Side-chain recognition between a nanobody and the repressor ArsD

The target was ArsD, the trans-acting repressor of the arsenical resistance operon, from Eubacteriaceae: MAKIEIFEPELTCVDGVCQMGENADLARINDMVASFADDGWDIVRHNLTMDPSAFVENRTIGTLLVEKGNSVLPVTLVNGKIVKMREYPSALEFVKWFSGETN

The starting binder was a nanobody (VHH): EVQLVESGGGVVQPGGSLRLSCAASGFSIGSSFVYWYRQAAGIERELIASISSSGIIGYVDSVKGRFTISRDNSENTMYLQMNSLRAEDTGLYYCAAMHKVGGEEYRYWGQGTLVTVSS

Structure prediction before any mutation:
């Protein structure tokens, strides 16, 4: 089973509304992750605000942030390897990784 | 037994349309991710469209706006409506599905249906 992890930027909260970048992208990724989870396909999310220990414990992410800064977030790992930076994956990308298809 | 059976392929002129069908038996497409690949001669197959059990849809950029994936759970059938077809859309089109039952992953593929776009 492919393990998909997304390391996400800090939450920005205004008047009780919390965001990790543009509203449309966050709504899209929240709905997408929930839909995959309902079908039994888990995507693990680590938010810098809510789960900072994950960023310390993952040497790949730690090195990446030291070298490139927090602007590379969100970063997606599949089985521990970086597959996408700076933006959330599309629905088709998740299907590709879960199906085990390459290319 | 579990099967996915594609149909609807054929020869069509550029700018034309085709509707592909993928009929499932032995499992429910309503509880599965269902998707289409295509493969041209001598090229790796390409994932082009997908739809989740909850209705989340994805397309590759080269088909966005021209192809529409859909499903009819009462017929246990997935569809790919292909409009504004181009010569580069020629290839063998496969449907596929994946789902989990009792923690076990299941993956299925069809035999393929040929689409030829030629003047």
């Amino acid at each position: 089973m492919a393990k998909i992890e997304i390391f996400e930027p800090e939450l920005t909260c205004v008047d009780g509304v919390c965001q990790m970048g543009e509203n449309a992208d966050l709504a899209r990724i929240n709905d997408m992750v929930a839909s995959f989870a309902d079908d039994g396909w888990d995507i693990v999310r680590h938010n810098l605000t809510m789960d900072p220990s994950a960023f310390v414990e993952n040497r790949t992410i730690g090195t990446l942030l030291v070298e490139k800064g927090n602007s590379v977030l969100p970063v997606t790992l599949v089985n521990g390897k970086i597959v996408k930076m700076r933006e959330y994956p599309s629905a088709l990308e998740f299907v590709k990784w879960f199906s085990g298809e390459t290319n | 037994e579990v099967q996915l059976v594609e149909s609807g392929g054929g020869v069509v002129q550029p700018g034309g349309s085709l509707r592909l069908s993928c009929a499932a038996s032995g499992f429910s497409i309503g509880s599965s991710f269902v998707y289409w690949y295509r493969q041209a001669a001598g090229i790796e197959r390409e994932l082009i469209a997908s739809i989740s059990s909850s209705g989340i849809i994805g397309y590759v950029d080269s088909v966005k706006g021209r192809f529409t994936i859909s499903r009819d759970n009462s017929e246990n059938t997935m569809y790919l409506q292909m409009n504004s077809l181009r010569a580069e859309d020629t290839g063998l089109y496969y449907c596929a599905a994946m789902h989990k039952v009792g923690g076990e992953e299941y993956r299925y593929w069809g035999q393929g249906t040929l689409v030829t776009v030629s003047s």

The site joined two helical stretches of the target, one bearing Met32, Ser35, Phe36 and Asp39, the other Leu92, Val95, Lys96, Phe98 and Ser99. Loops supplied Met1, Gly40, Trp41 and Glu101. Residues are numbered sequentially along each chain, without an antibody scheme. All structures and binding changes described here were computed, and none was observed experimentally. Each candidate was made from, and compared with, the best design so far, called the current lead.

The first candidate, F33Y+Y59G, had lower predicted affinity than the starting design. In the binder's CDR1, Phe33 had rested against target Phe36, Asp39, Trp41 and Val95, while Tyr59 in CDR2 only grazed target Leu92. A hydroxyl may have been unwelcome in the largely nonpolar surroundings of position 33, but the candidate could not be placed reliably, and neither mutation was tested alone.

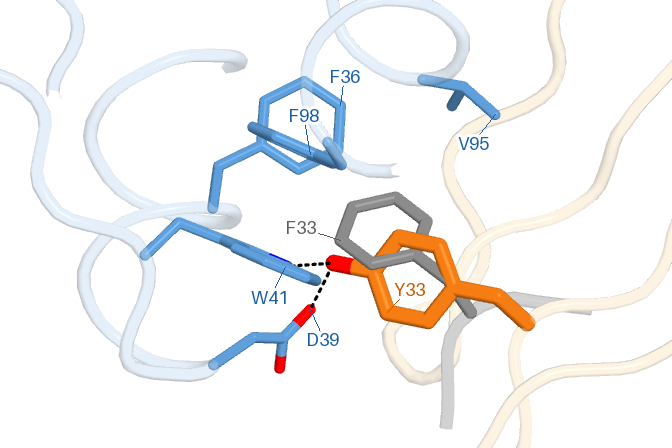
F33Y is shown with the old side chain in gray, the new one in orange, and target Phe36, Asp39, Trp41, Val95 and Phe98 in blue. Throughout, dashed lines are the polar contacts of just the one model drawn; only those that persist from model to model count as bonds in the text.

With I57W+M98F, the modelled interaction got weaker. Ile57 in CDR2 had just reached target Ala91, whereas Met98 in CDR3 lay against target Trp41, Val95, Phe98 and Ser99. Methionine can bend to fit a surface that a rigid ring cannot, although, with no dependable structure, either added ring could have been responsible.

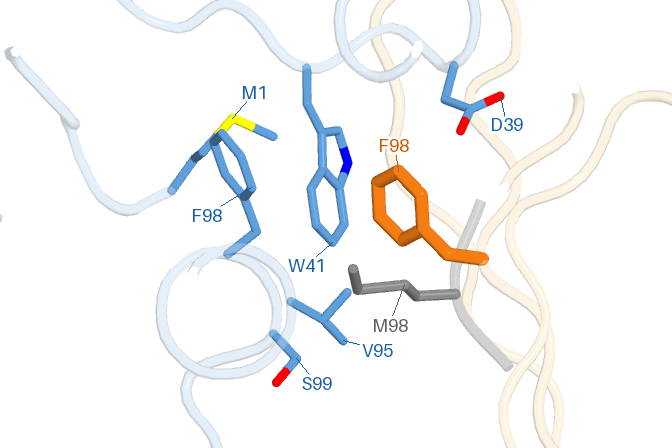
M98F is shown with target Trp41, Val95, Phe98 and Ser99.

The predicted effect of F33W+S50W was negative. Binder Phe33 and the small CDR2 residue Ser50 had both touched target Val95. Two indole rings may have crowded that part of the helix, but their arrangement remained uncertain.

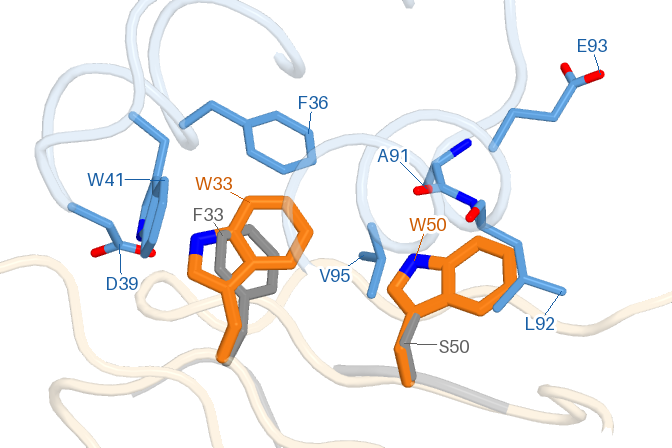
F33W+S50W is laid onto the earlier design's pose, near target Phe36, Trp41, Leu92 and Val95.

Predicted affinity decreased with F33S+Y35I. Like binder Phe33, Tyr35 in CDR1 had leaned on target Val95, and it also reached target Ser99. Replacing both rings with smaller side chains probably left nonpolar surface uncovered, though no trustworthy pose was available to confirm this.

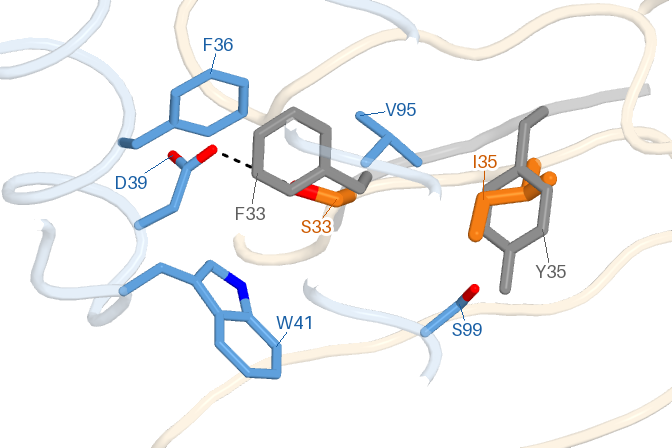
F33S+Y35I appears with target Phe36, Asp39, Trp41, Val95 and Ser99.

The single mutation F33N was inferior by the score. Its new contacts could not be assigned, but here the loss belonged to binder position 33 alone. An amide needs hydrogen-bond partners to repay the cost of leaving water, and the side chains of target Phe36 and Val95 offered none, suggesting a preference for hydrocarbon at this spot.

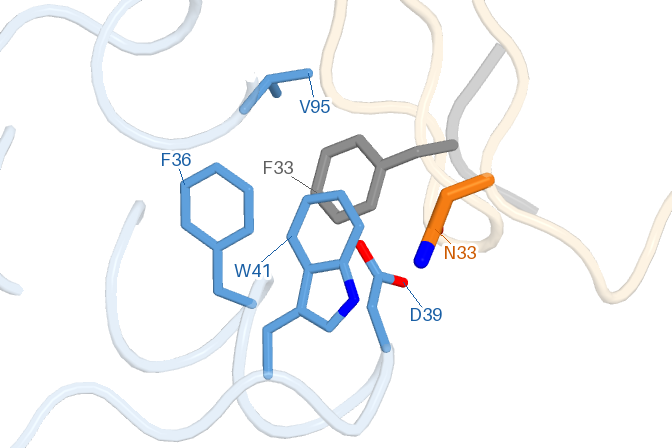
F33N is drawn among target Phe36, Asp39, Trp41 and Val95.

R107Q left predicted affinity about the same. Arg107 in CDR3 had hydrogen-bonded to the backbone of target Phe98 and Ser99. Glutamine kept the bond to Ser99 and settled against that residue, while elsewhere a backbone hydrogen bond between binder Ser53 and target Asp39 disappeared. A neutral donor thus seemed an adequate substitute for a charged one. The mutation was not kept.

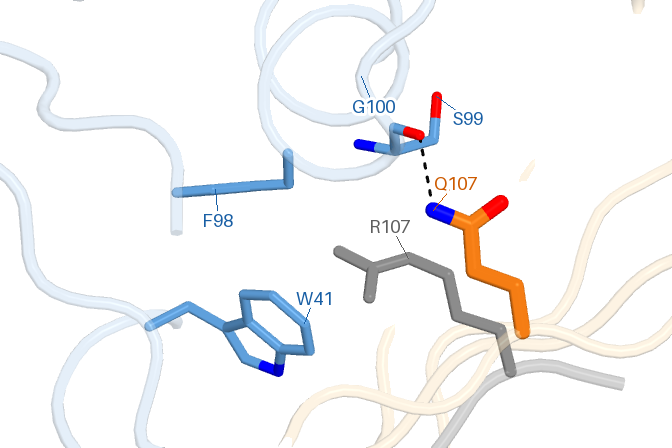
R107Q is shown beside target Trp41, Phe98, Ser99 and Gly100.

For Y35R+E105D, predicted affinity was lower. The first mutation put a charge where binder Tyr35 had covered target Val95. The second shortened Glu105 in CDR3, which had lain along target Met1 and Trp41. Either could have cost nonpolar contact, and the modelled complex was too uncertain to distinguish them.

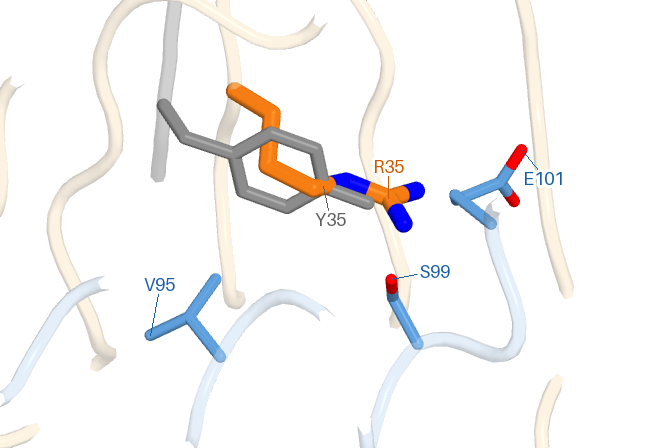
Y35R appears with target Val95, Ser99 and Glu101.

S53K+R107F made the modelled interaction much weaker. Ser53 in CDR2 had hydrogen-bonded to target Asp39, and binder Arg107 to the target backbone. Phenylalanine has no side-chain donor, and lysine may have been too long to replace serine despite its complementary charge. These remained inferences, since no reliable pose emerged.

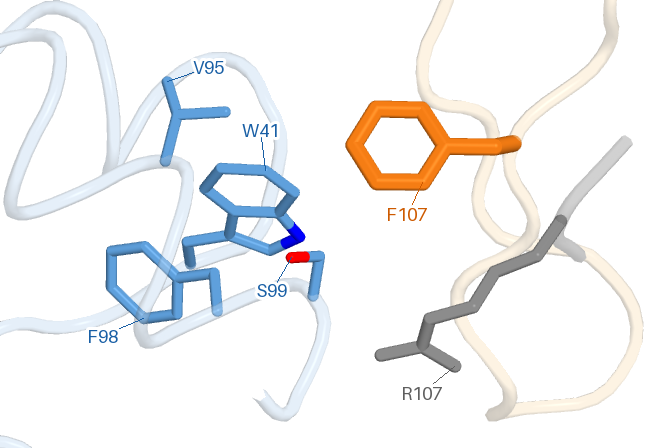
R107F is drawn with target Trp41, Val95, Phe98 and Ser99.

The candidate S54T+E105D was inferior by the score. Ser54 in CDR2 had formed a hydrogen bond with target Ser35, and threonine kept the hydroxyl while adding a methyl group. Aspartate kept the charge of binder Glu105 with less reach toward target Met1 and Trp41. Side-chain shape therefore seemed to matter at one or both positions, although the new geometry was unresolved.

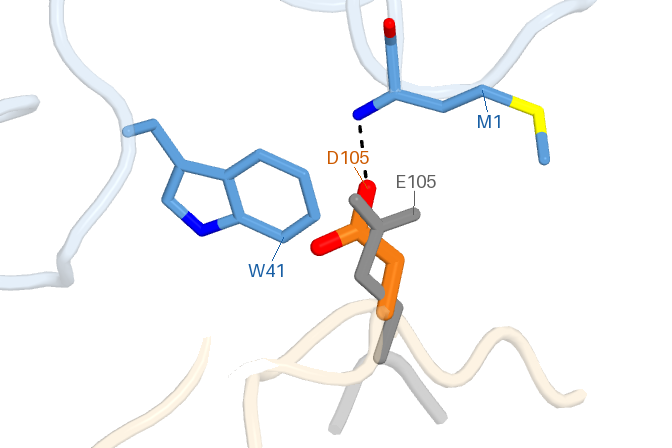
E105D is shown next to target Met1 and Trp41.

With K100L, predicted affinity increased. Lys100 in CDR3 had lain against target Gly40 and Trp41 and hydrogen-bonded to the Gly40 backbone. Leucine gave up that bond, kept the packing and also reached target Met1. Elsewhere, binder Phe33 gained contact with target Phe98, and binder Ser53 lost its backbone hydrogen bond with target Asp39. Covering this patch without partly burying a charge plausibly outweighed the lost bonds. The candidate became the current lead, and K100L was carried forward.

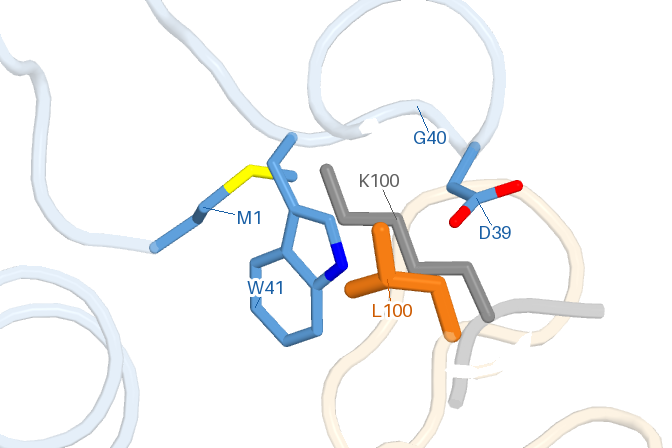
K100L appears with target Met1, Asp39, Gly40 and Trp41.

On that background, Y35A had a strongly negative predicted effect. Binder Tyr35 had covered target Val95 in the current lead, and alanine removed the entire phenol group. The candidate had no dependable pose, but so large a loss suggested that the ring mattered, whether by shielding Val95 or by supporting neighbouring binder side chains.

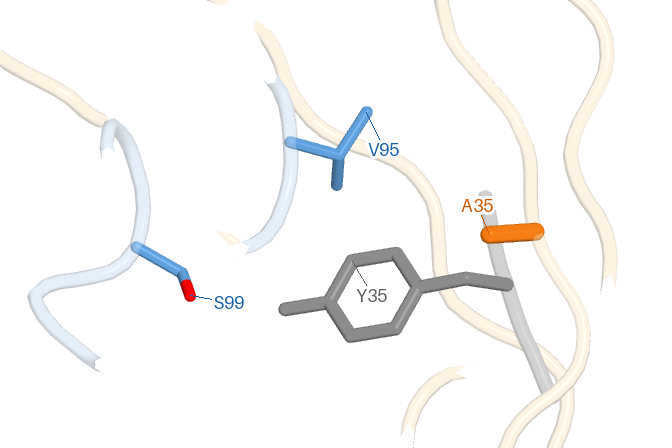
Y35A is drawn beside target Val95 and Ser99.

Predicted affinity decreased sharply with E105R. Binder Glu105 had touched target Met1 and Trp41 without forming a salt bridge, so its contacts did not readily explain the size of the change. Reversed charge or extra bulk might have contributed, but the arginine could not be positioned with confidence.

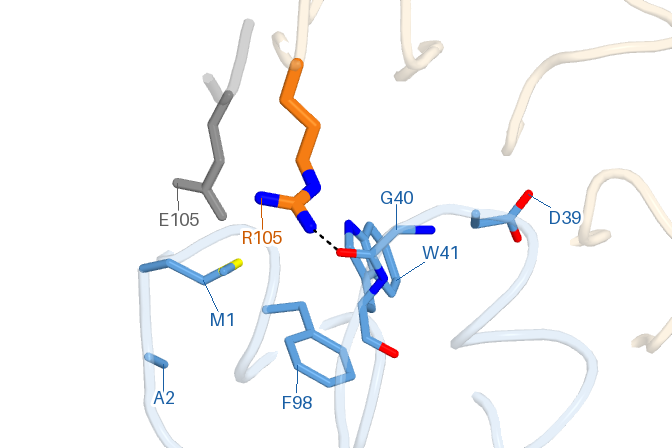
E105R is shown with target Met1, Ala2, Gly40 and Trp41.

F33D+S50D was far inferior to the current lead by the score. Binder Phe33 had been nestled among target Phe36, Trp41, Val95 and Phe98, with binder Ser50 also against Val95. No reliable structure resulted, but stripping water from two carboxylates to set them on this nonpolar surface would be expected to be costly.

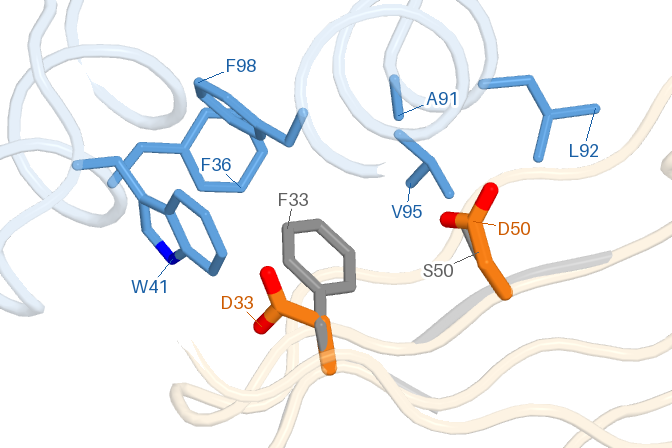
F33D+S50D is superimposed on the earlier design's pose, with target Phe36, Trp41, Val95 and Phe98.

I56V gave much lower predicted affinity. In the current lead, Ile56 of CDR2 had fitted against target Met32, Ser35 and Phe36. Valine is shorter by only one carbon and may have fallen short of that helical face, although, without a credible pose, the magnitude of the loss went unexplained.

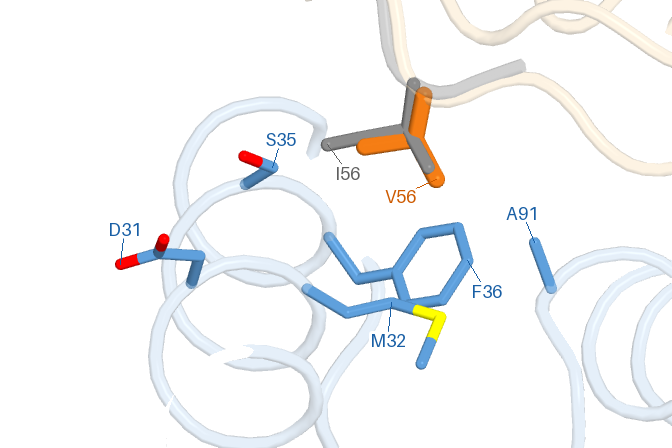
I56V appears with target Met32, Ser35 and Phe36.

The modelled interaction got much stronger with F33I+S53A. Binder Ile33 met target Phe36, Trp41, Val95 and Phe98, just as phenylalanine had. Binder Ala53 lost the serine's hydrogen bond to target Asp39 and only brushed that residue. Its neighbour Ser54, however, gained backbone and side-chain hydrogen bonds to Asp39, and binder Ser52 came against target Phe36. A more compact hydrophobe at 33, a resettled CDR2, or both may have improved the fit, and neither mutation could be credited alone. Both joined K100L in the current lead.

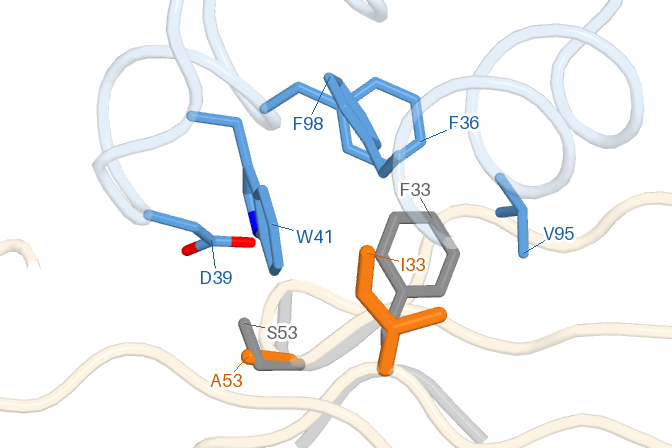
F33I+S53A is drawn with target Phe36, Asp39, Trp41, Val95 and Phe98.

S54G had a positive predicted effect. Glycine at binder position 54 gave up the side-chain hydrogen bond to target Asp39 and retained the backbone one. No new contact accounted for the gain. Glycine tolerates backbone angles that strain other residues, so the CDR2 turn may have held Asp39 more comfortably. This candidate became the current lead.

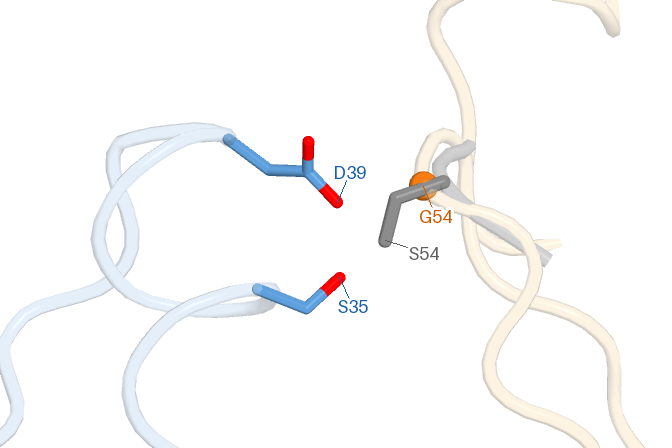
S54G is shown near target Ser35 and Asp39.

With S52K, predicted affinity was far lower. Ser52 in CDR2 had sat against target Phe36, where there was probably little room for a long chain and little compensation for its charge. Where the lysine would lie could not be established.

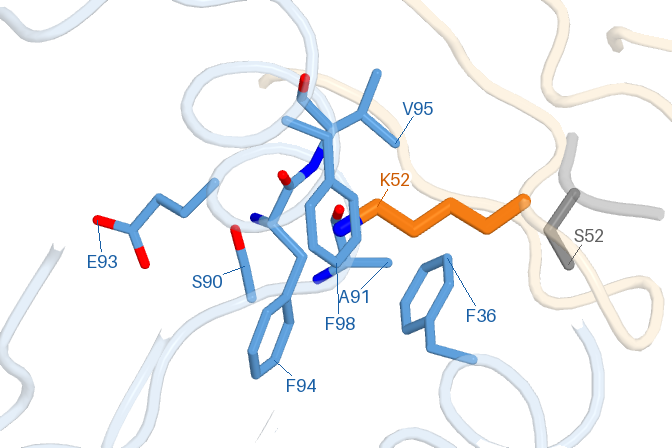
S52K is overlaid on the earlier design's pose, among target Phe36, Ala91, Phe94, Val95 and Phe98.

S50N+A53N weakened the modelled interaction. Binder Asn50 touched target Leu92 as well as Val95, Asn53 hydrogen-bonded to target Asp39, and binder Glu105 regained contact with target Met1. Against this, the binder lost the Gly54 backbone bond to target Asp39, the packing of Ser52 with target Phe36, and a hydrogen bond from framework Tyr37 to target Glu101. The larger side chains appeared to win local contacts at the expense of the wider fit.

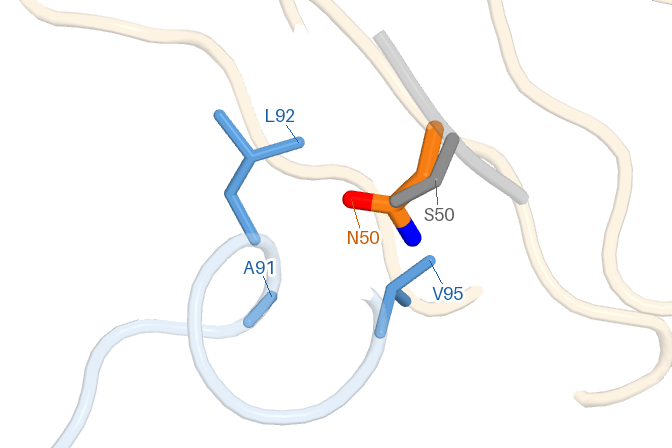
S50N appears with target Ala91, Leu92 and Val95.

Predicted affinity decreased with A53R. Where alanine had scarcely reached target Asp39, binder Arg53 lay against it and formed a salt bridge, and binder Tyr35 picked up contact with target Ser99. Yet the backbone bond from binder Gly54 to Asp39 was again lost, along with the contacts of binder Ile33 with target Phe98 and binder Ile56 with target Phe36. The ion pair apparently did not repay this disturbance, and the current lead stood.

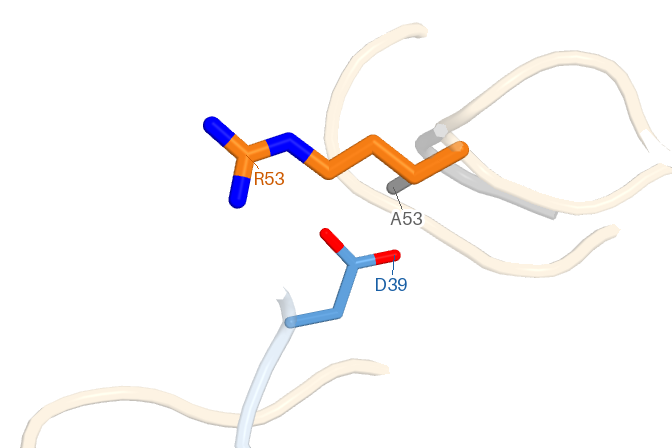
A53R is drawn beside target Asp39.

The best design overall carried F33I+S53A+S54G+K100L, with a confidently modelled interface and far higher predicted affinity than the start: EVQLVESGGGVVQPGGSLRLSCAASGFSIGSSIVYWYRQAAGIERELIASISAGGIIGYVDSVKGRFTISRDNSENTMYLQMNSLRAEDTGLYYCAAMHLVGGEEYRYWGQGTLVTVSS

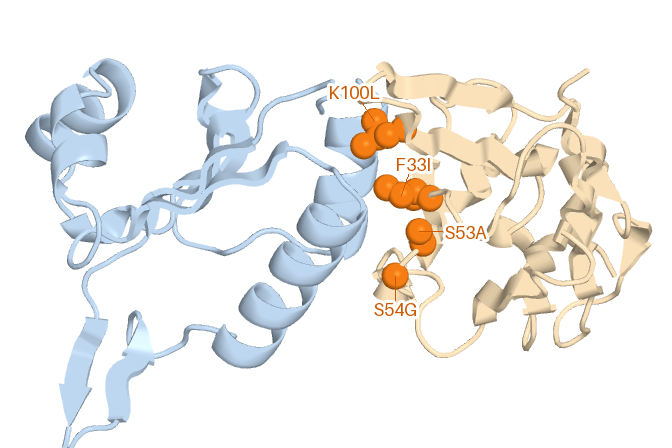
The whole final complex is shown with the target in pale blue, the binder in pale orange and the side chains that differ from the start as orange spheres.

Taken together, the predictions favored a binder that covered target Phe36, Trp41, Val95 and Phe98 with well-fitted nonpolar side chains. In the best design these were Ile33, Tyr35, Ile56 and Met98, with Leu100 extending the cover to target Met1 and Gly40. Single mutations supported a hydrophobe at 33, the large ring at 35, the full length of isoleucine at 56 and leucine over lysine at 100. In the framework, Leu47 lay on target Leu92, Val95 and Lys96, while Tyr37 and Arg45 held target Glu101 by a hydrogen bond and a salt bridge, though these positions were never varied.

Around that core, the predictions favored small CDR2 residues, namely Ser50, Ser52, Ala53 and Gly54, with target Asp39 held through a backbone hydrogen bond. Binder position 105 was best left as glutamate, and 107 accepted either arginine or glutamine as a donor to the target backbone. They disfavored polar or charged replacements in the nonpolar core, trimming at 35 or 56, arginine at 105, and longer side chains at 52 or 53, even when one of these made an attractive new contact of its own.